The target was an archaeal cyclophilin TM1367-like domain-containing protein, possibly a single domain of it, and the binder was a nanobody.

Target sequence: MMKIKIKVKDFEVEGELYEDVAPKTVSAIAKALPIKGIVNRWGDEIYFETDVVVDEEENSKKFVELGDITYWIPGRAICIFFGKTPISDDKIRPASAVNVIGKVKDWEKFKDVWDGKQLKYLKNDIFSNFYLND

Starting nanobody: DVQLVESGGGLVQAGGSLGLSCAASGTIDDRSRMGWYRQAPGKQREMVATSVGGSFTYYADSAKGRFTISRDNAKNTVYLQMNSLKPEDTAVYYCNYYYSNKDSGTASYWGQGTQVTVSS

The two are predicted to dock like this:
Amino acid sequence: MMKIKIKVKDFEVEGELYEDVAPKTVSAIAKALPIKGIVNRWGDEIYFETDVVVDEEENSKKFVELGDITYWIPGRAICIFFGKTPISDDKIRPASAVNVIGKVKDWEKFKDVWDGKQLKYLKNDIFSNFYLND
Amino acid sequence: DVQLVESGGGLVQAGGSLGLSCAASGTIDDRSRMGWYRQAPGKQREMVATSVGGSFTYYADSAKGRFTISRDNAKNTVYLQMNSLKPEDTAVYYCNYYYSNKDSGTASYWGQGTQVTVSS
């Protein structure tokens, strides 16, 4: 597993990426770190588009769990789930199947993250050296 | 509240084309998400195409290259042009309007659906 940090102006959380079950997706993301994105909110999901290109399903699921980090192929987007989306019933449903690639520990902190908030994905081991100039 | 009315569904032969429209009434946020979902009998509702603020579009793999979403913000209307239709496209097609705002919270609205039936 690859350890990462996700920074938001008001907080940061630790996460892990699953190199074993999503090797191509995790490798592509790792090569692109640090990744900066502007949030789109969709129910209790946030996502942002990236330049990371993966066209292959890896650990692909139509239902996800609280704290899941995913890659959504249609949008080339990294998503974090912290509750139900607008199409969810009893289970958390993404807009379509997603590569489930990791997990964040403190997913509840994302409930206060709205459209336009800036997020940064950082490799944990190099935290102090990869902050953006803000 | 927002009310959504889909139209344009019907019966079409495989390989044919069909245009769907969804008109929204009420106050619409220009940056909102509007899109098309479908549900076949015994299956879960799935995304077909989504337009976010008229600038970004997303397609399900099953729709890419065959379907085109477009949006007319002046008419509060979203369209789905469906070409090269297959029997697997048979479903009820639902329009969705969604917005998210720190001050207003989130809201999601669905139309009643329009039936699309593709005969082989």

The site combined exposed aromatics (target Trp42, Tyr47, Trp72 and Trp114) with charged residues (Arg41 and Glu49) and a loop bearing Pro86 and Ile87. Numbering runs sequentially along each chain, rather than by an antibody scheme. All structures and outcomes were model predictions, and experiments might show otherwise. Each trial mutated the parent, the best design up to that point.

In the first trial, S100R+G105V was predicted to be highly detrimental to binding. In CDR3, Ser100 had rested against target Arg41, and Gly105 had grazed target Trp114. The variant could not be placed reliably, but an arginine beside Arg41 may have brought crowding and charge repulsion.

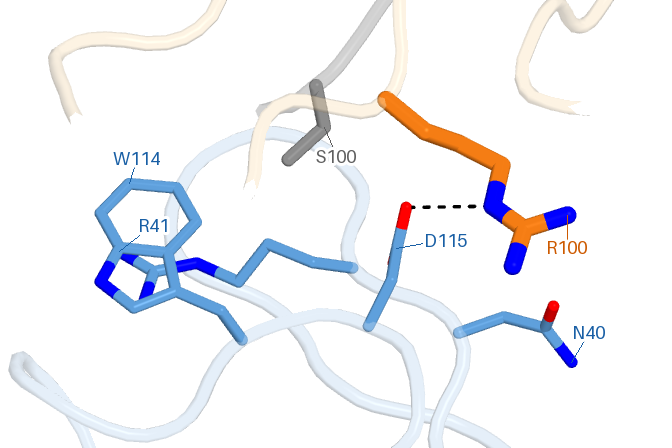
S100R near target Arg41 and Trp114, with the old side chain gray, the new one orange and target residues blue. Only one of the repeated predictions is pictured each time, with dashes for its possible hydrogen bonds; the discussion ignores those that don't recur across predictions.

S100V+K102L sharply decreased predicted affinity. It put hydrophobic side chains where Ser100 had met target Arg41 and Lys102 had lain against target Trp114. With no dependable pose, neither mutation could be singled out.

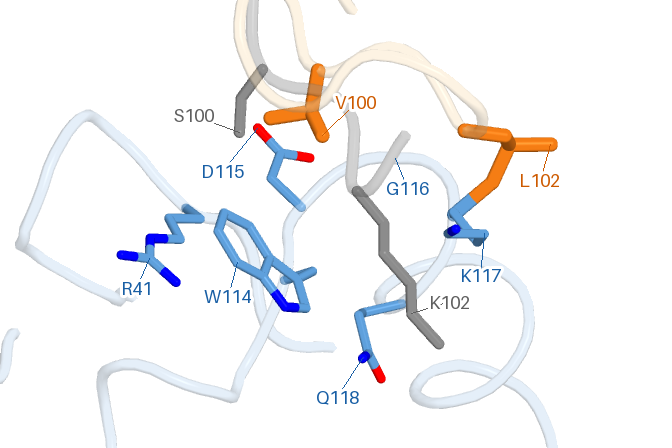
S100V+K102L with target Arg41, Trp114 and Asp115.

Modelled binding of F56H+Y58K+Y98D was severely impaired. It replaced three contacting aromatics: CDR2 Phe56 and Tyr58 by target Glu49, and CDR3 Tyr98 against target Arg41, Trp42 and Pro86. The pose became uncertain, plausibly because so much packing surface was lost.

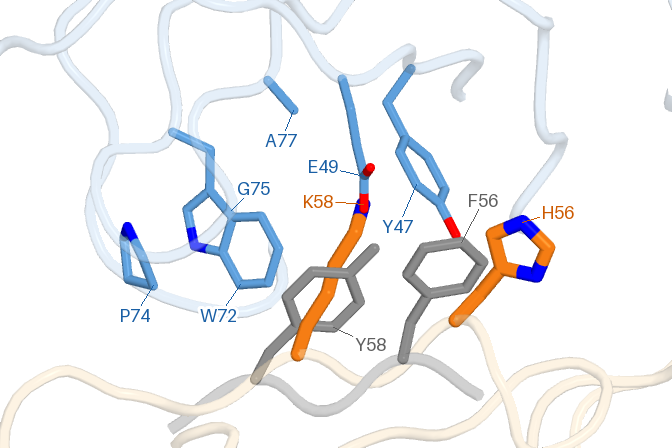
Y58K+F56H with target Tyr47, Glu49 and Trp72.

The expected hold of S100R+N101L was far looser than the parent's. Asn101 had only skimmed target Trp114, and again no reliable pose emerged. The recurring change at Ser100 made that position the likelier cause.

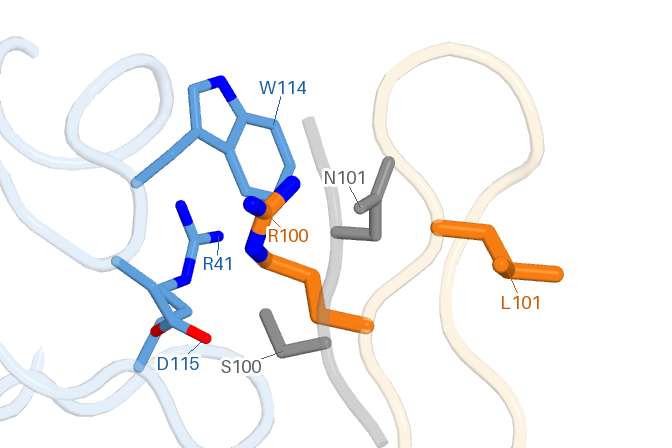
S100R+N101L with target Arg41, Trp114 and Asp115.

Y58V+T106N was predicted to benefit binding and became the parent. Val58 gave up the tyrosine's hydrogen bond to target Glu49, but stayed against Trp72 and Gly75 and reached Pro74. Binder Phe56 gained contact with target Tyr47, while CDR3 Asn106 met target Trp114 as threonine had. A compact nonpolar residue at 58 may have let CDR2 settle better.

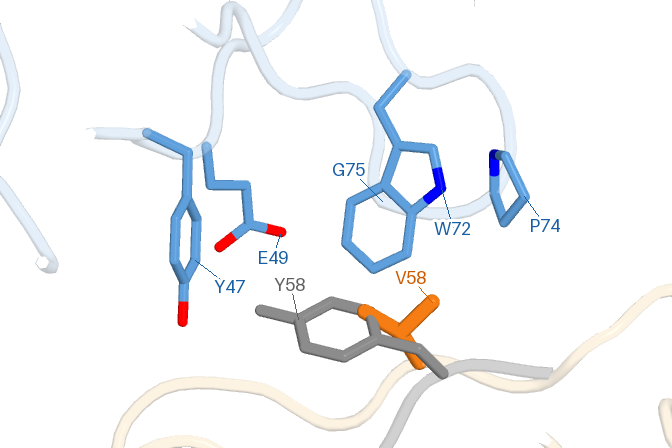
Y58V with target Glu49, Trp72 and Pro74.

R31I+R33H+F56I decreased computed affinity. In CDR1, position 31 had no stable contact either way, and His33 preserved the arginine's contact with target Trp42 and hydrogen bond to Tyr47. Ile56 retained target Glu49 but lost Tyr47 and Gly75, a possible cost in this combination.

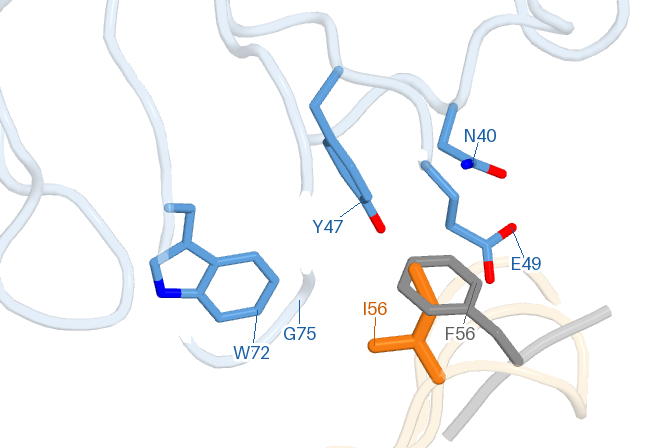
F56I with target Tyr47, Glu49 and Gly75.

Predicted binding of V52W+K102L+N106Y was impaired. In CDR2, Trp52 reached target Trp42, Tyr47 and Trp72, where valine had made little contact. Leu102 shifted from target Trp114 to Asp115, and Tyr106 added target Gly43. However, binder Ser100 lost its packing with target Arg41 and Trp114, so disturbance of CDR3 may have outweighed the gains.

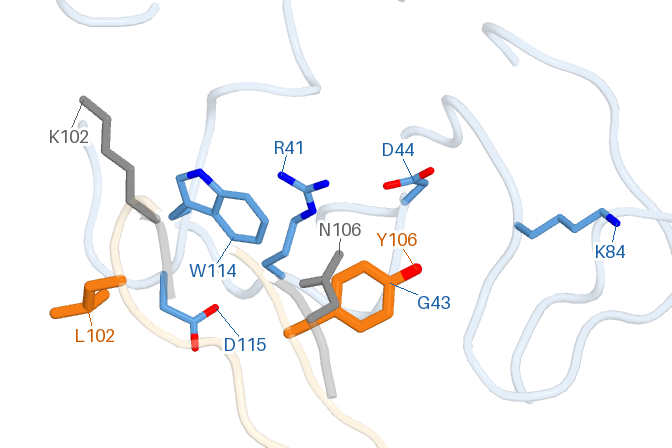
N106Y+K102L with target Gly43, Trp114 and Asp115.

V52I+S100Q had a much looser modelled hold. Ile52 engaged target Tyr47 while binder Phe56 lost it, and Gln100 kept the serine's partners, target Arg41 and Trp114. These contacts hardly explained so large a drop, though it fitted a preference for serine at 100.

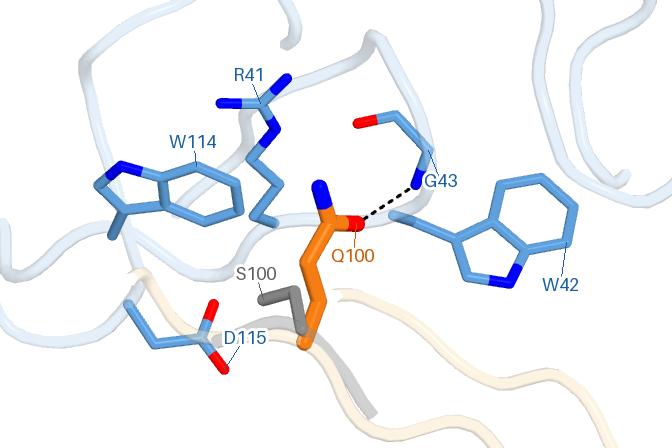
S100Q with target Arg41 and Trp114.

F56V+Y98V was predicted to harm binding greatly. Val56 lost target Tyr47 and Gly75 and scarcely reached Glu49. Val98 still met target Trp42 and Pro86, but lost Arg41 and the hydrogen bond to the Gly43 backbone. Valine was probably too short at one or both positions.

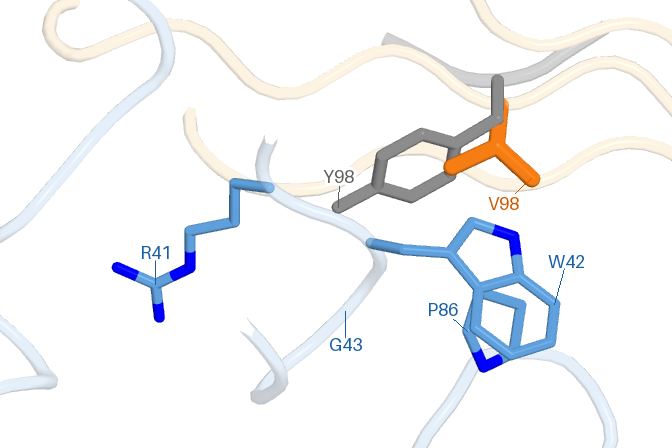
Y98V with target Trp42, Gly43 and Pro86.

V52F+F56I+K102E increased predicted affinity and was carried forward. Phe52 nestled among target Trp42, Tyr47, Trp72 and Ala95, and its backbone hydrogen-bonded to Tyr47. Ile56 now lay against target Glu49, Trp72 and Gly75. Glu102 kept target Trp114 and formed a salt bridge with Lys117, while binder Arg33 traded its bond to target Tyr47 for Asp115 and the Arg41 backbone. Both aromatic filling and charge pairing could have contributed.

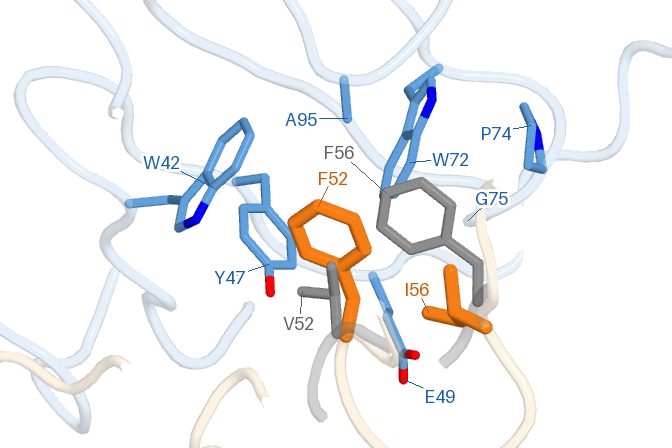
F56I+V52F with target Trp42, Tyr47 and Trp72, the old binder overlaid on the new pose.

Computed binding of V58L+Y98F was weaker. Leu58 added target Ser96 to the valine's Trp72 and Ala95. Phe98 stayed against target Trp42 and Pro86 but lacked the hydroxyl to bond with Gly43. Either the added bulk or the missing bond might have been responsible.

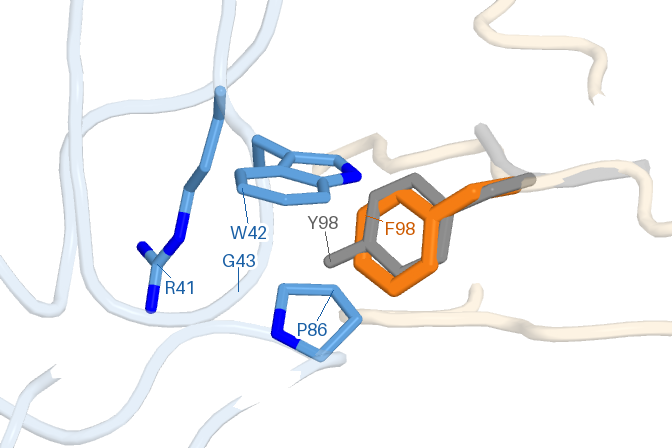
Y98F with target Trp42, Gly43 and Pro86.

R33V+S55R had a firmer predicted hold and became the parent. Val33 kept contact with target Trp42 while surrendering the arginine's bonds to Arg41 and Asp115. In CDR2, Arg55 formed a salt bridge with target Glu49, where serine had made no lasting contact. Binder Ile56 also reached target Pro74, and binder Arg31 bonded to the target Val39 backbone. The new charge pair may have helped offset the lost bonds.

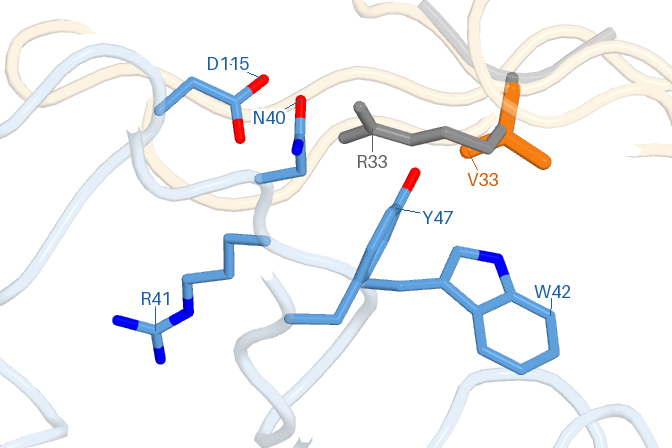
R33V with target Arg41, Trp42 and Asp115.

D29R+N101T was computed to be beneficial and was also kept. CDR1 position 29 had no consistent contact before or after, and Thr101 only brushed target Trp114, like asparagine. Any effect was probably indirect: binder Arg31 lost its bond to target Val39 and settled against Asp115, which also gained a hydrogen bond from the binder's Ser100 backbone.

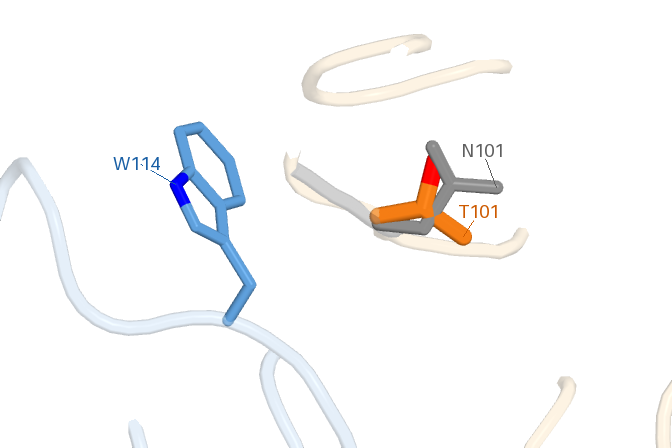
N101T with target Trp114.

R31I+Y98L+T101S greatly lowered expected affinity. Ile31 kept target Asp115 but lost Ile38 and the hydrogen bond to Asn40. Leu98 retained only target Pro86, losing Trp42 and the Gly43 bond. Ser101 remained peripheral, so the first two mutations were the likelier causes.

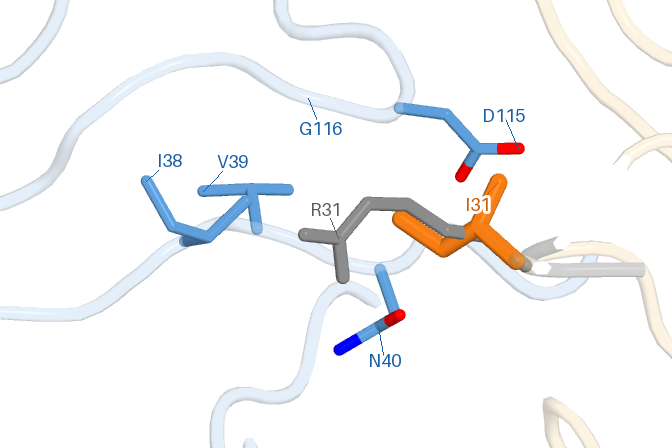
R31I with target Ile38, Asn40 and Asp115.

Predicted binding of F52Y+G105L was essentially unchanged, so the parent stayed. Tyr52 met the same target residues as phenylalanine. Leu105 made fuller contact with target Trp114 than glycine had, while binder Arg55 lost its packing against target Glu49.

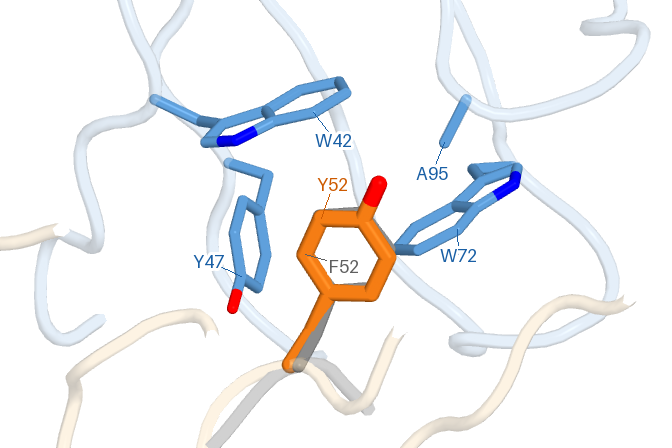
F52Y with target Trp42, Tyr47, Trp72 and Ala95.

The modelled hold of F52Y+G105S was far looser than the parent's. Tyr52 again kept its partners and Arg55 again lost packing, but Ser105 hardly reached target Trp114, and binder Ser100 lost its backbone bond to target Asp115. Only position 105 differed from the preceding trial, so leucine was favored over serine there, perhaps because it covered the tryptophan ring.

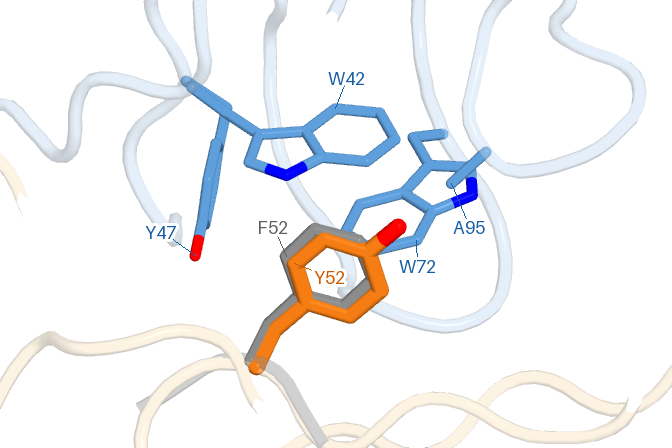
F52Y beside target Trp42, Tyr47 and Trp72.

Y99K+G105Q was predicted to be detrimental. In CDR3, Lys99 lost the tyrosine's faint contact with target Asp115, while Gln105 lay against target Trp114. Binder Ser100 exchanged its bond to target Asp115 for one to the Arg41 backbone, and binder Arg55 lost packing with target Glu49. Reaching Trp114 was apparently insufficient if the loop rearranged.

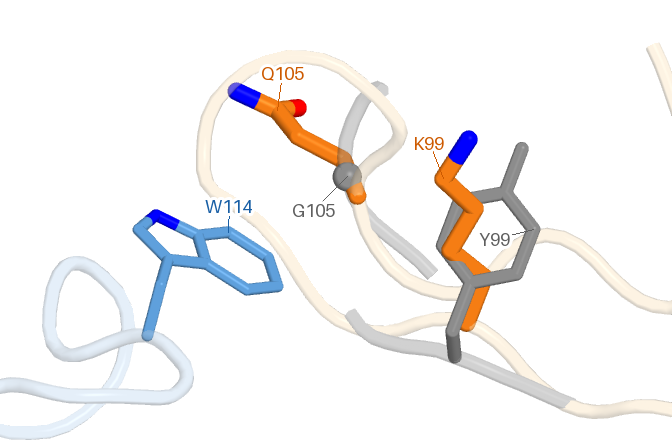
G105Q+Y99K with target Trp114.

R31H+Y98F left computed affinity about the same and was not kept. His31 lost target Ile38 but preserved the Asn40 hydrogen bond and Asp115 contact. Phe98 kept target Trp42 and Pro86, and binder Asn106 bonded to the target Gly43 backbone as position 98 ceased to. This suggested that the ring mattered more than its hydroxyl.

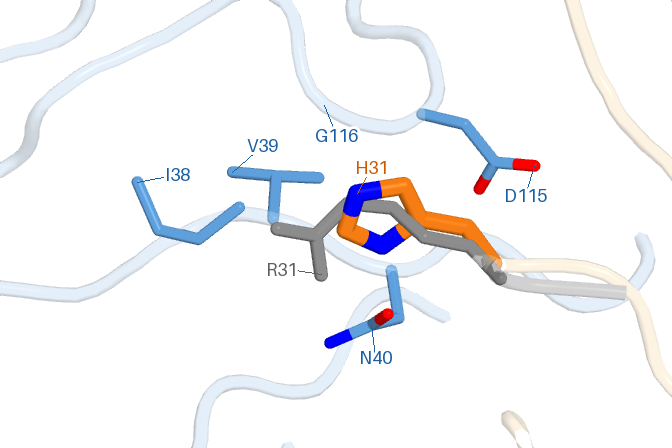
R31H with target Ile38, Asn40 and Asp115.

The best design carried D29R+R33V+V52F+S55R+F56I+Y58V+N101T+K102E+T106N. It had a confidently modelled interface and was predicted to bind far better than the starting nanobody.

Final nanobody: DVQLVESGGGLVQAGGSLGLSCAASGTIRDRSVMGWYRQAPGKQREMVATSFGGRITVYADSAKGRFTISRDNAKNTVYLQMNSLKPEDTAVYYCNYYYSTEDSGNASYWGQGTQVTVSS

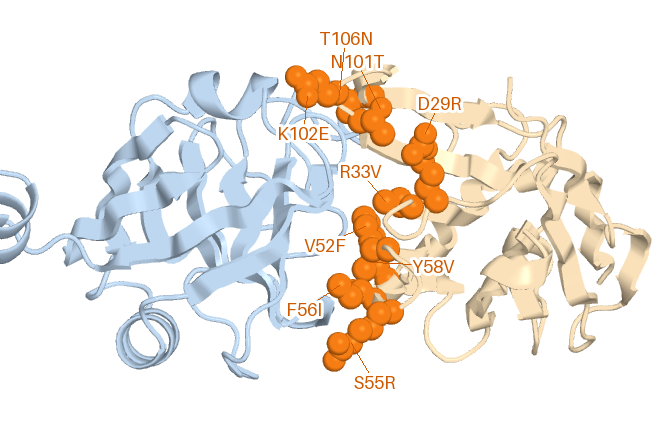
The final complex, with the target pale blue, the binder pale orange and side chains that differ from the start as orange spheres.

The predictions favored nonpolar coverage of the target's Trp42, Tyr47 and Trp72: a phenyl ring at binder position 52, supported by Val33, Ile56 and Val58. Binder Tyr98 spanned target Trp42 and Pro86, while framework Tyr37 and Met47 covered target Ile87. Around this core, they favored a positive residue at 55 facing target Glu49, a hydrogen-bonding residue at 31 for target Asn40, and Ser100 beside target Arg41 and Asp115. Binder Glu102 lay against target Trp114, although its salt bridge to Lys117 was absent from the final model.

The predictions disfavored variants that enlarged Ser100, removed the aromatic ring at 98, or put a polar residue at 105. Tryptophan at 52 and leucine at 58 also appeared only in variants predicted to bind less well. Because every trial combined mutations, these preferences remained inferences and could depend on neighboring residues, as Ile56 showed by appearing in both a predicted loss and a predicted gain.